# Fitting a Helical Minibinder to an XRE-Family Transcriptional Regulator

The target, a transcriptional regulator of the XRE family, posed a problem of mixed chemistry: its helices displayed aliphatic and aromatic side chains beside charged and hydrogen-bonding groups. An 89-residue minibinder had to cover the greasy surface without stranding those polar groups away from water.

Target sequence: MLNQALKLTRQFHRMSQAALAEKLSISKSYLSELESGKKIPTIDILERYSATFKVPTSSFLIFSENIATGETAFKPAKKALRIMEWIAESADEEN

Starting binder: SNLRENIETVKRLIYITEKLIEFIEEIARRRAEGENELTEKEEEAIEVLIEFYGQKDFEGLVGNLPHIRRFLDFLRFMLRELEEELANQ

In silico complex, binder last:
Amino acid sequence: MLNQALKLTRQFHRMSQAALAEKLSISKSYLSELESGKKIPTIDILERYSATFKVPTSSFLIFSENIATGETAFKPAKKALRIMEWIAESADEEN
Amino acid sequence: SNLRENIETVKRLIYITEKLIEFIEEIARRRAEGENELTEKEEEAIEVLIEFYGQKDFEGLVGNLPHIRRFLDFLRFMLRELEEELANQ
Repeated sequence: MLNQALKLTRQFHRMSQAALAEKLSISKSYLSELESGKKIPTIDILERYSATFKVPTSSFLIFSENIATGETAFKPAKKALRIMEWIAESADEEN
Repeated sequence: SNLRENIETVKRLIYITEKLIEFIEEIARRRAEGENELTEKEEEAIEVLIEFYGQKDFEGLVGNLPHIRRFLDFLRFMLRELEEELANQ
């Protein structure tokens, strides 16, 4: 799912893979692998997306089940999603 | 399909994000009215959200709301794109 979010972010901003790869300081081939889901981005790569598109890195982490090299940022995203689910469930109960 | 599953996930994320914004705004409203007591679960939720959004405190989390709203706009765009893709299969 993260791969689709990365691809759609680029497409929303009408950028070619080549142009985005240059801004991110990565190869076009690596970017293509990120967007196809063959490769999982590191936190550093997500931070570069965030700086490029003015989208908080936390927004991309919501789509992630895993971050490359076992980064612990994955665990905080799961914890945050559980809290957000509790918030939504509590709102349903009040209504 | 994987596409249908992703559409349902994005729909859920939109709802969750809408309720998250309402929660932060409600807690901010209660504090502005002098009601500072939170349940244990509400306090846990605030701490987790402050950390997740990279803020220093609750006031920082409130100041981050415009970014969370922009994320909600992106989720709605993403949903439209995924639904269009499904319709073209």

All structures and binding effects described here were inferred by computation, not observed. Each mutant was made from the best design so far, called the parent sequence. Target residues are labelled as such; all others belong to the binder.

## The central hydrophobic surface and its rim

The first mutant combined Phe52→Leu and Leu75→Lys. Phe52 had touched target Ser58, Ile62, Ala77, Ala80 and Met84, and Leu75 target Phe63. Once these changes were introduced, predicted binding became far weaker. No reliable complex emerged. Losing the ring or burying a charge could have been responsible.

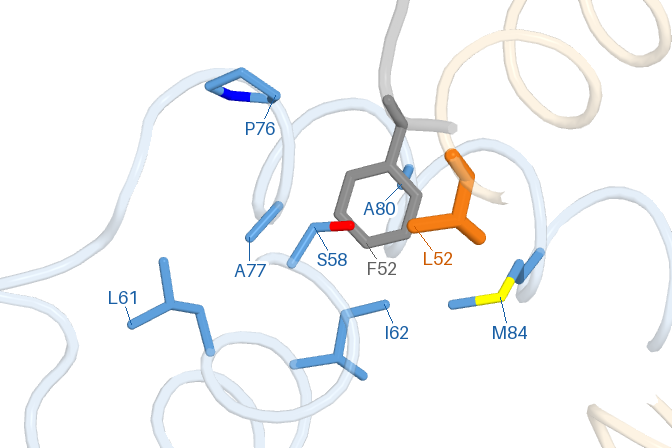
Phe52→Leu near target Ser58, Ile62, Ala80 and Met84, with the old side chain gray, the new one orange and target residues blue. Here and below, any dashes link polar atoms that lie close in one sampled model; the text goes by what most predictions agree on, which may be fewer bonds.

Leu20→Ile altered a residue resting against target Met84. Next to the parent sequence, this mutant was predicted to bind far worse. Ile20 still reached that methionine, but Tyr53 lost it, and Phe23 lost target Trp86. Branching nearer the backbone may have disturbed the surrounding fit.

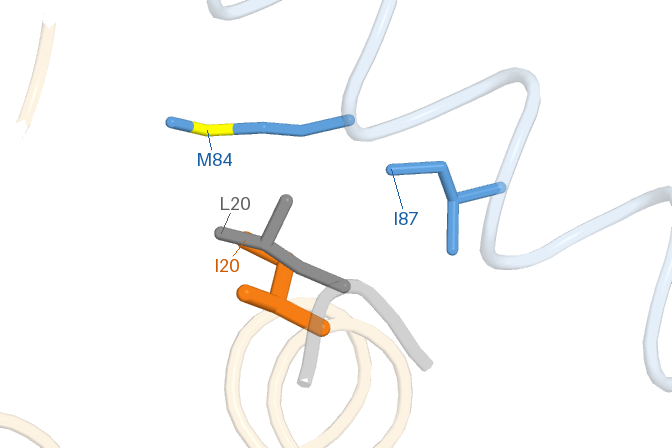
Leu20→Ile beside target Met84 and Ile87.

Lys19→Glu came with Phe77→Arg. The lysine had lain along target Ala88 and Ala91, the ring against target Phe12. For this mutant, computed affinity declined sharply. The binder could not be placed with confidence, leaving both the charge reversal and the lost aromatic contact suspect.

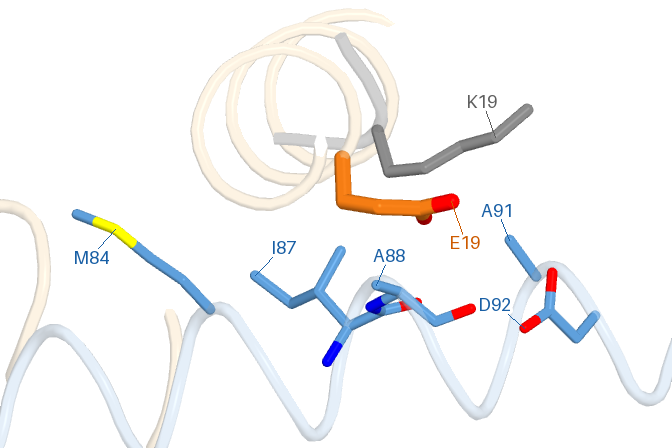
Lys19→Glu, laid onto the parent's pose, near target Ala88, Ala91 and Asp92.

Leu13→Pro replaced a first-helix residue touching target Ile62 and Phe63. With proline introduced, the design became a weaker binder in the model. Of those partners, Pro13 kept only Ile62. Proline has less reach and lacks the backbone hydrogen that helices use for bonding, and both probably mattered.

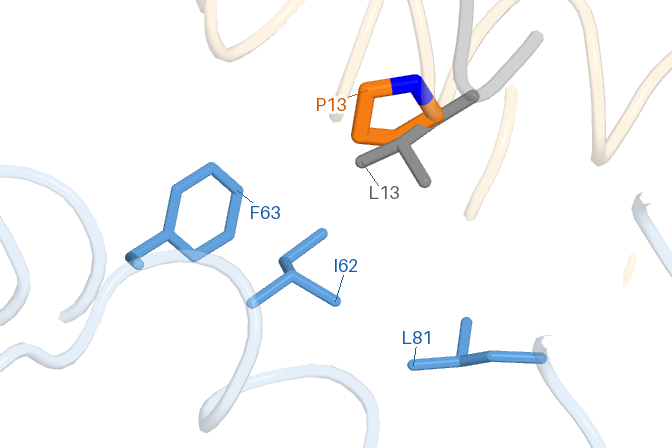
Leu13→Pro beside target Ile62, Phe63 and Leu81.

## The target's amino-terminal and carboxy-terminal helices

Ile16→Leu was paired with Leu82→Phe. Ile16 had met target Met84 and Glu85, while Leu82 only grazed target Gln4 and Leu8. Compared with the parent sequence, the mutant was predicted to bind better, and both changes were carried forward. Leu16 kept the same partners, whereas Phe82 settled against the residues that leucine had grazed. The larger ring plausibly closed a gap.

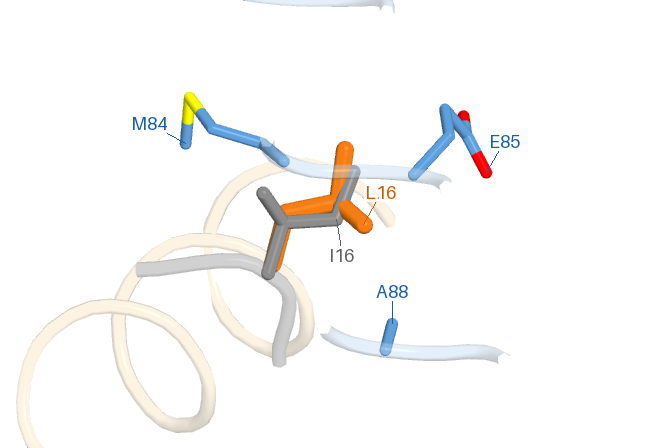
Ile16→Leu beside target Met84, Glu85 and Ala88.

Val10→Trp and Phe74→Trp enlarged two side chains. Val10 had touched target Met1, and Phe74 target Leu8, Thr9, Phe12 and Phe63. Modelled affinity fell steeply. Trp10 reached target Phe63 and Trp74 hydrogen-bonded to target Thr9, but Leu13, Met78 and Phe82 all lost contacts, suggesting that the added bulk displaced its neighbours.

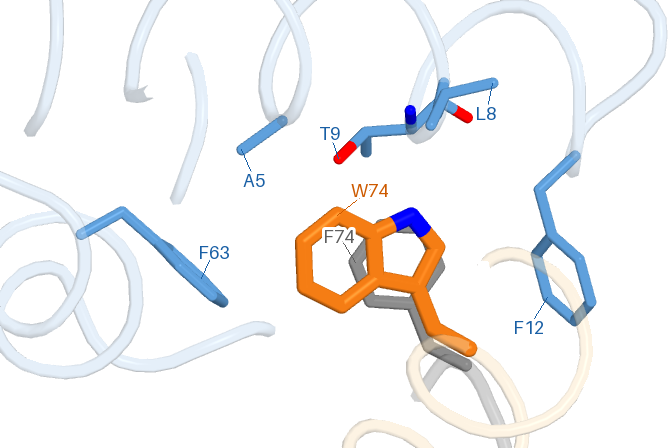
Phe74→Trp among target Ala5, Thr9, Phe12 and Phe63.

Phe74→Tyr revisited that pocket, together with Val48→Asp at a position touching target Lys79, Ala80 and Ile83. Once both were introduced, expected binding became much weaker. Asp48 formed a salt bridge with target Lys79, and Tyr74 hydrogen-bonded to target Thr9 and the backbone of target Ala5. These bonds may not have repaid the cost of stripping water from the new polar groups.

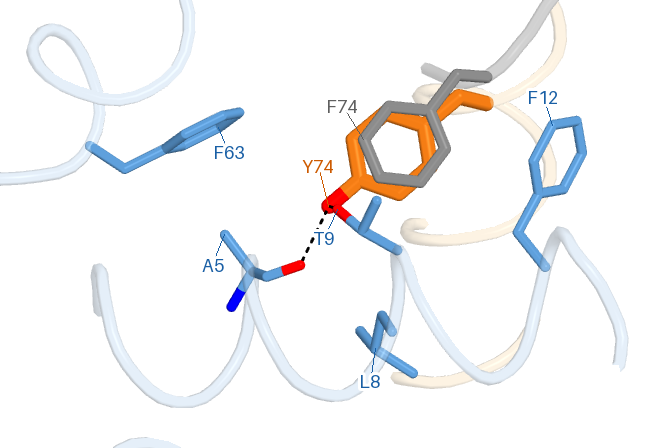
Phe74→Tyr among target Ala5, Leu8, Thr9, Phe12 and Phe63.

Glu43→Lys accompanied the reversion Phe82→Leu. Glu43 had no lasting target partner, while Phe82 lay against target Gln4 and Leu8. Relative to the parent sequence, this mutant was predicted to bind worse. Lys43 also found no steady partner, and Leu82 merely brushed target Gln4. This supported a role for the ring, although the charge reversal could have contributed.

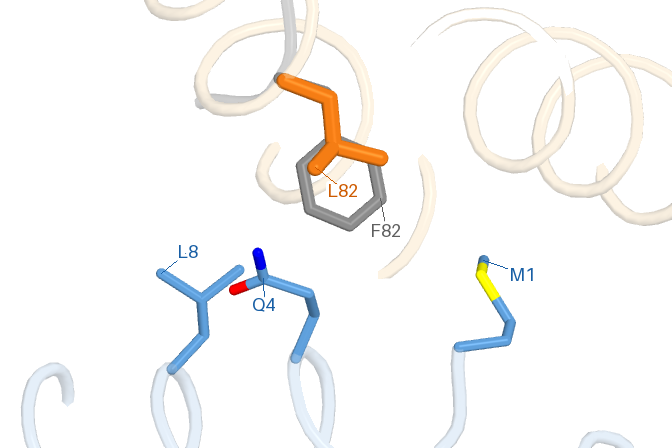
Phe82→Leu near target Met1, Gln4 and Leu8.

Arg12→His changed the salt-bridge partner of target Glu85. For this mutant, computed affinity held about steady, and the parent sequence was retained. His12 leaned against the same glutamate and hydrogen-bonded to it, apparently a fair exchange for the ion pair.

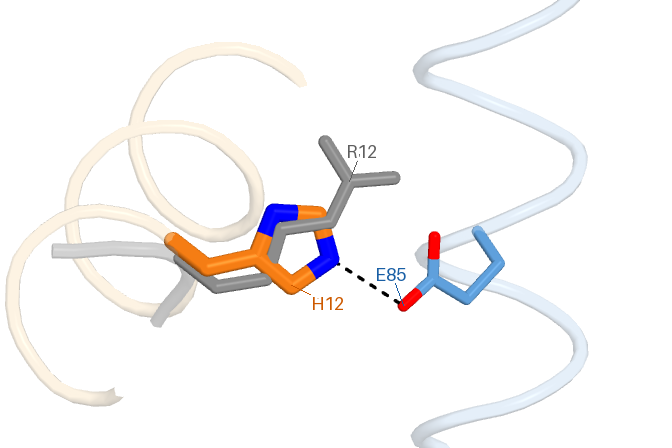
Arg12→His beside target Glu85.

## Around target Ser58, Ile83 and Ile87

Val48→Leu and Phe52→Asn both lay in the binder's second helix. Val48 had touched target Lys79, Ala80 and Ile83, and Phe52 target Ser58, Ile62, Pro76, Ala77 and Ala80. With this pair introduced, the design became a tighter predicted binder and the new parent sequence. Leu48 kept target Lys79 and Ile83, while Asn52 hydrogen-bonded to target Ser58. Tyr53, His67 and Phe71 gained target Pro56, Lys54 and Val55 respectively, though Arg12 lost its salt bridge. A smaller polar residue may have let the binder settle toward that loop, but neither change was tested alone.

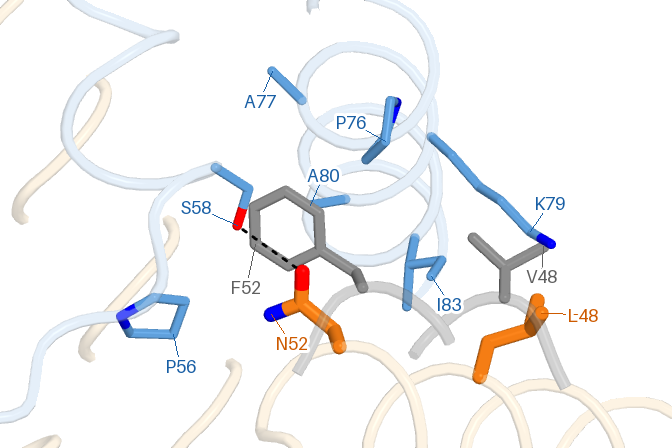
Phe52→Asn and Val48→Leu near target Pro56, Ser58, Lys79 and Ile83.

Phe23→Ile and Lys41→Gly shrank residues touching target Ile87 and Trp86 respectively. Next to the parent sequence, the mutant bound far worse in the model. Ile23 kept its partner, but Gly41 scarcely reached the tryptophan. Lost surface coverage and glycine's tendency to loosen helices were both plausible causes.

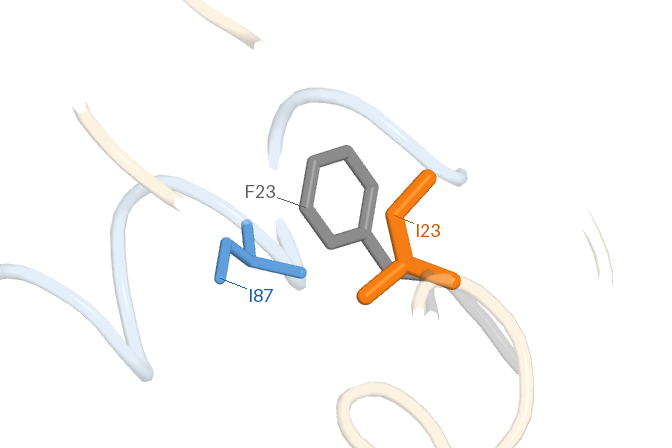
Phe23→Ile beside target Ile87.

Lys19→Ile replaced a side chain lying against target Ala88. Predicted affinity declined greatly. Ile19 touched both target Ile87 and Ala88, yet Tyr15 lost its hydrogen bond to target Asp92, and contacts with target Lys54 and Val55 disappeared. A flexible, positive side chain may have better suited a spot near the target's acidic tail.

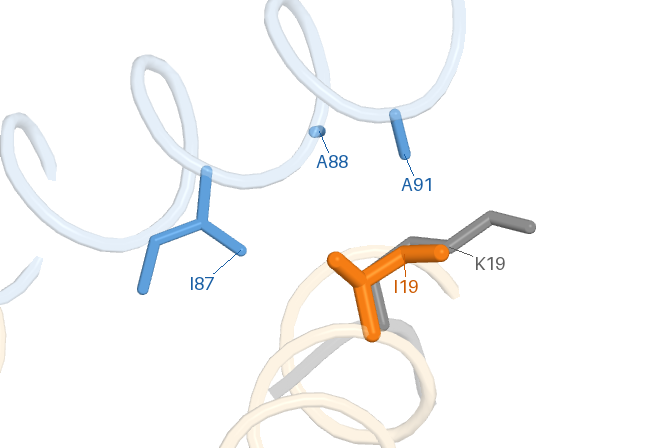
Lys19→Ile near target Ile87, Ala88 and Ala91.

## The target's phenylalanines and their surroundings

Phe71→Trp enlarged a third-helix ring touching target Val55, Ser59 and Phe63. Once it was introduced, modelled binding became tighter, and the change was kept. Trp71 retained those partners and added target Phe60, although Phe74 lost target Phe63. The broader indole probably covered hydrophobic surface beyond phenylalanine's reach.

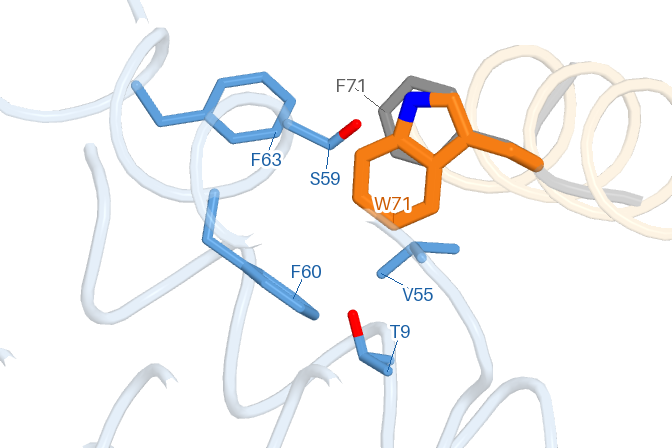
Phe71→Trp among target Val55, Ser59, Phe60 and Phe63.

Glu42→Ile was combined with Asn52→Ile. Glu42 had only skimmed target Trp86, while Asn52 touched target Pro56 and hydrogen-bonded to target Ser58. Against the parent sequence, the mutant was expected to bind far worse. Ile42 remained marginal, and Ile52 exchanged both partners for target Ala80. Loss of the hydrogen bond was a likely, though unisolated, cause.

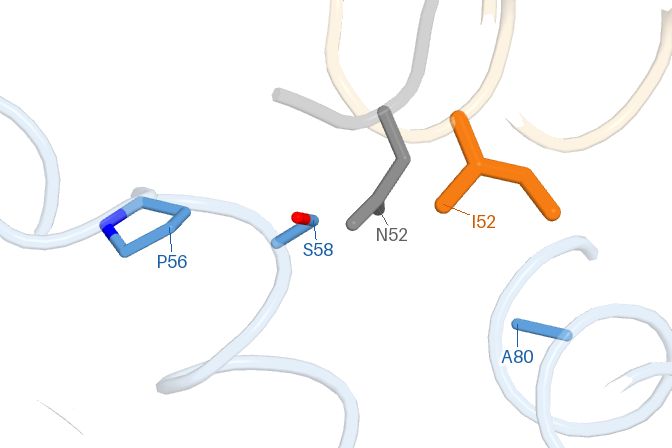
Asn52→Ile near target Pro56, Ser58 and Ala80.

Leu48→Ile came with Phe77→Glu. Leu48 had contacted target Lys79 and Ile83, and Phe77 target Leu8 and Phe12. For this mutant, computed affinity dropped sharply. Ile48 kept its partners, but Glu77 and nearby Glu81 both lost target Leu8. A carboxylate was presumably a poor cover for this greasy patch, although branching at position 48 may also have hurt.

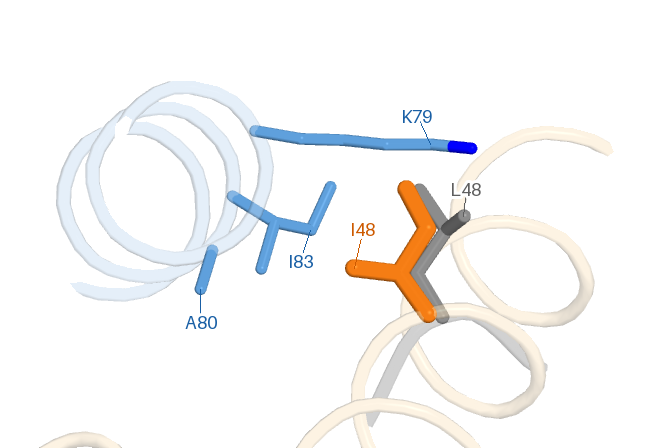
Leu48→Ile beside target Lys79, Ala80 and Ile83.

Leu16→Phe and Phe77→Asn altered the contact with target Met84 and Glu85 and the ring covering target Leu8 and Phe12. With both introduced, predicted binding became far weaker. No dependable arrangement was found, so crowding at position 16 and lost coverage at 77 remained conjectures.

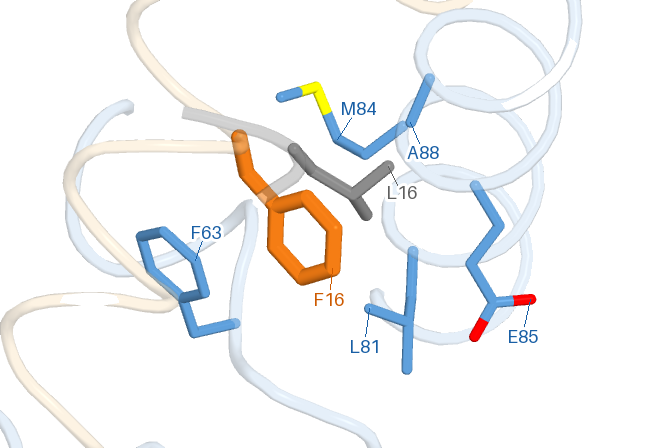
Leu16→Phe near target Leu81, Met84 and Glu85.

## The interface as a whole

The best design was the Phe71→Trp mutant, which also carried Ile16→Leu, Val48→Leu, Phe52→Asn and Leu82→Phe. Its interface was modelled with confidence, and it was predicted to bind far better than the starting binder.

Final binder: SNLRENIETVKRLIYLTEKLIEFIEEIARRRAEGENELTEKEEEAIELLIENYGQKDFEGLVGNLPHIRRWLDFLRFMLREFEEELANQ

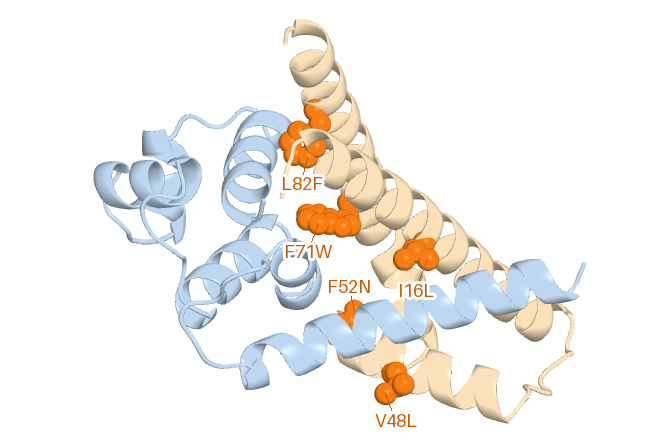
The final complex, with the target pale blue, the binder pale orange and side chains that differ from the start as orange spheres.

The predictions favored an aromatic face on the binder's third helix: tryptophan at 71 against target Phe60 and Phe63, phenylalanines at 74 and 77 over target Leu8 and Phe12, and another at 82 beside target Gln4 and Leu8. Elsewhere they favored leucines at 13, 16, 20 and 48, lysine at 19, and asparagine at 52 to pair with target Ser58. Position 12 accepted arginine or histidine. The preferences at 16, 48, 52, 74, 77 and 82 rested on paired changes and were less certain.

The predictions disfavored proline at 13 and isoleucine at 19 or 20. More tentatively, they disfavored glycine at 41, extra bulk at 10 or 74, and charged or polar residues at 48, 75 or 77. A new contact was generally not worth disturbing the fit around it.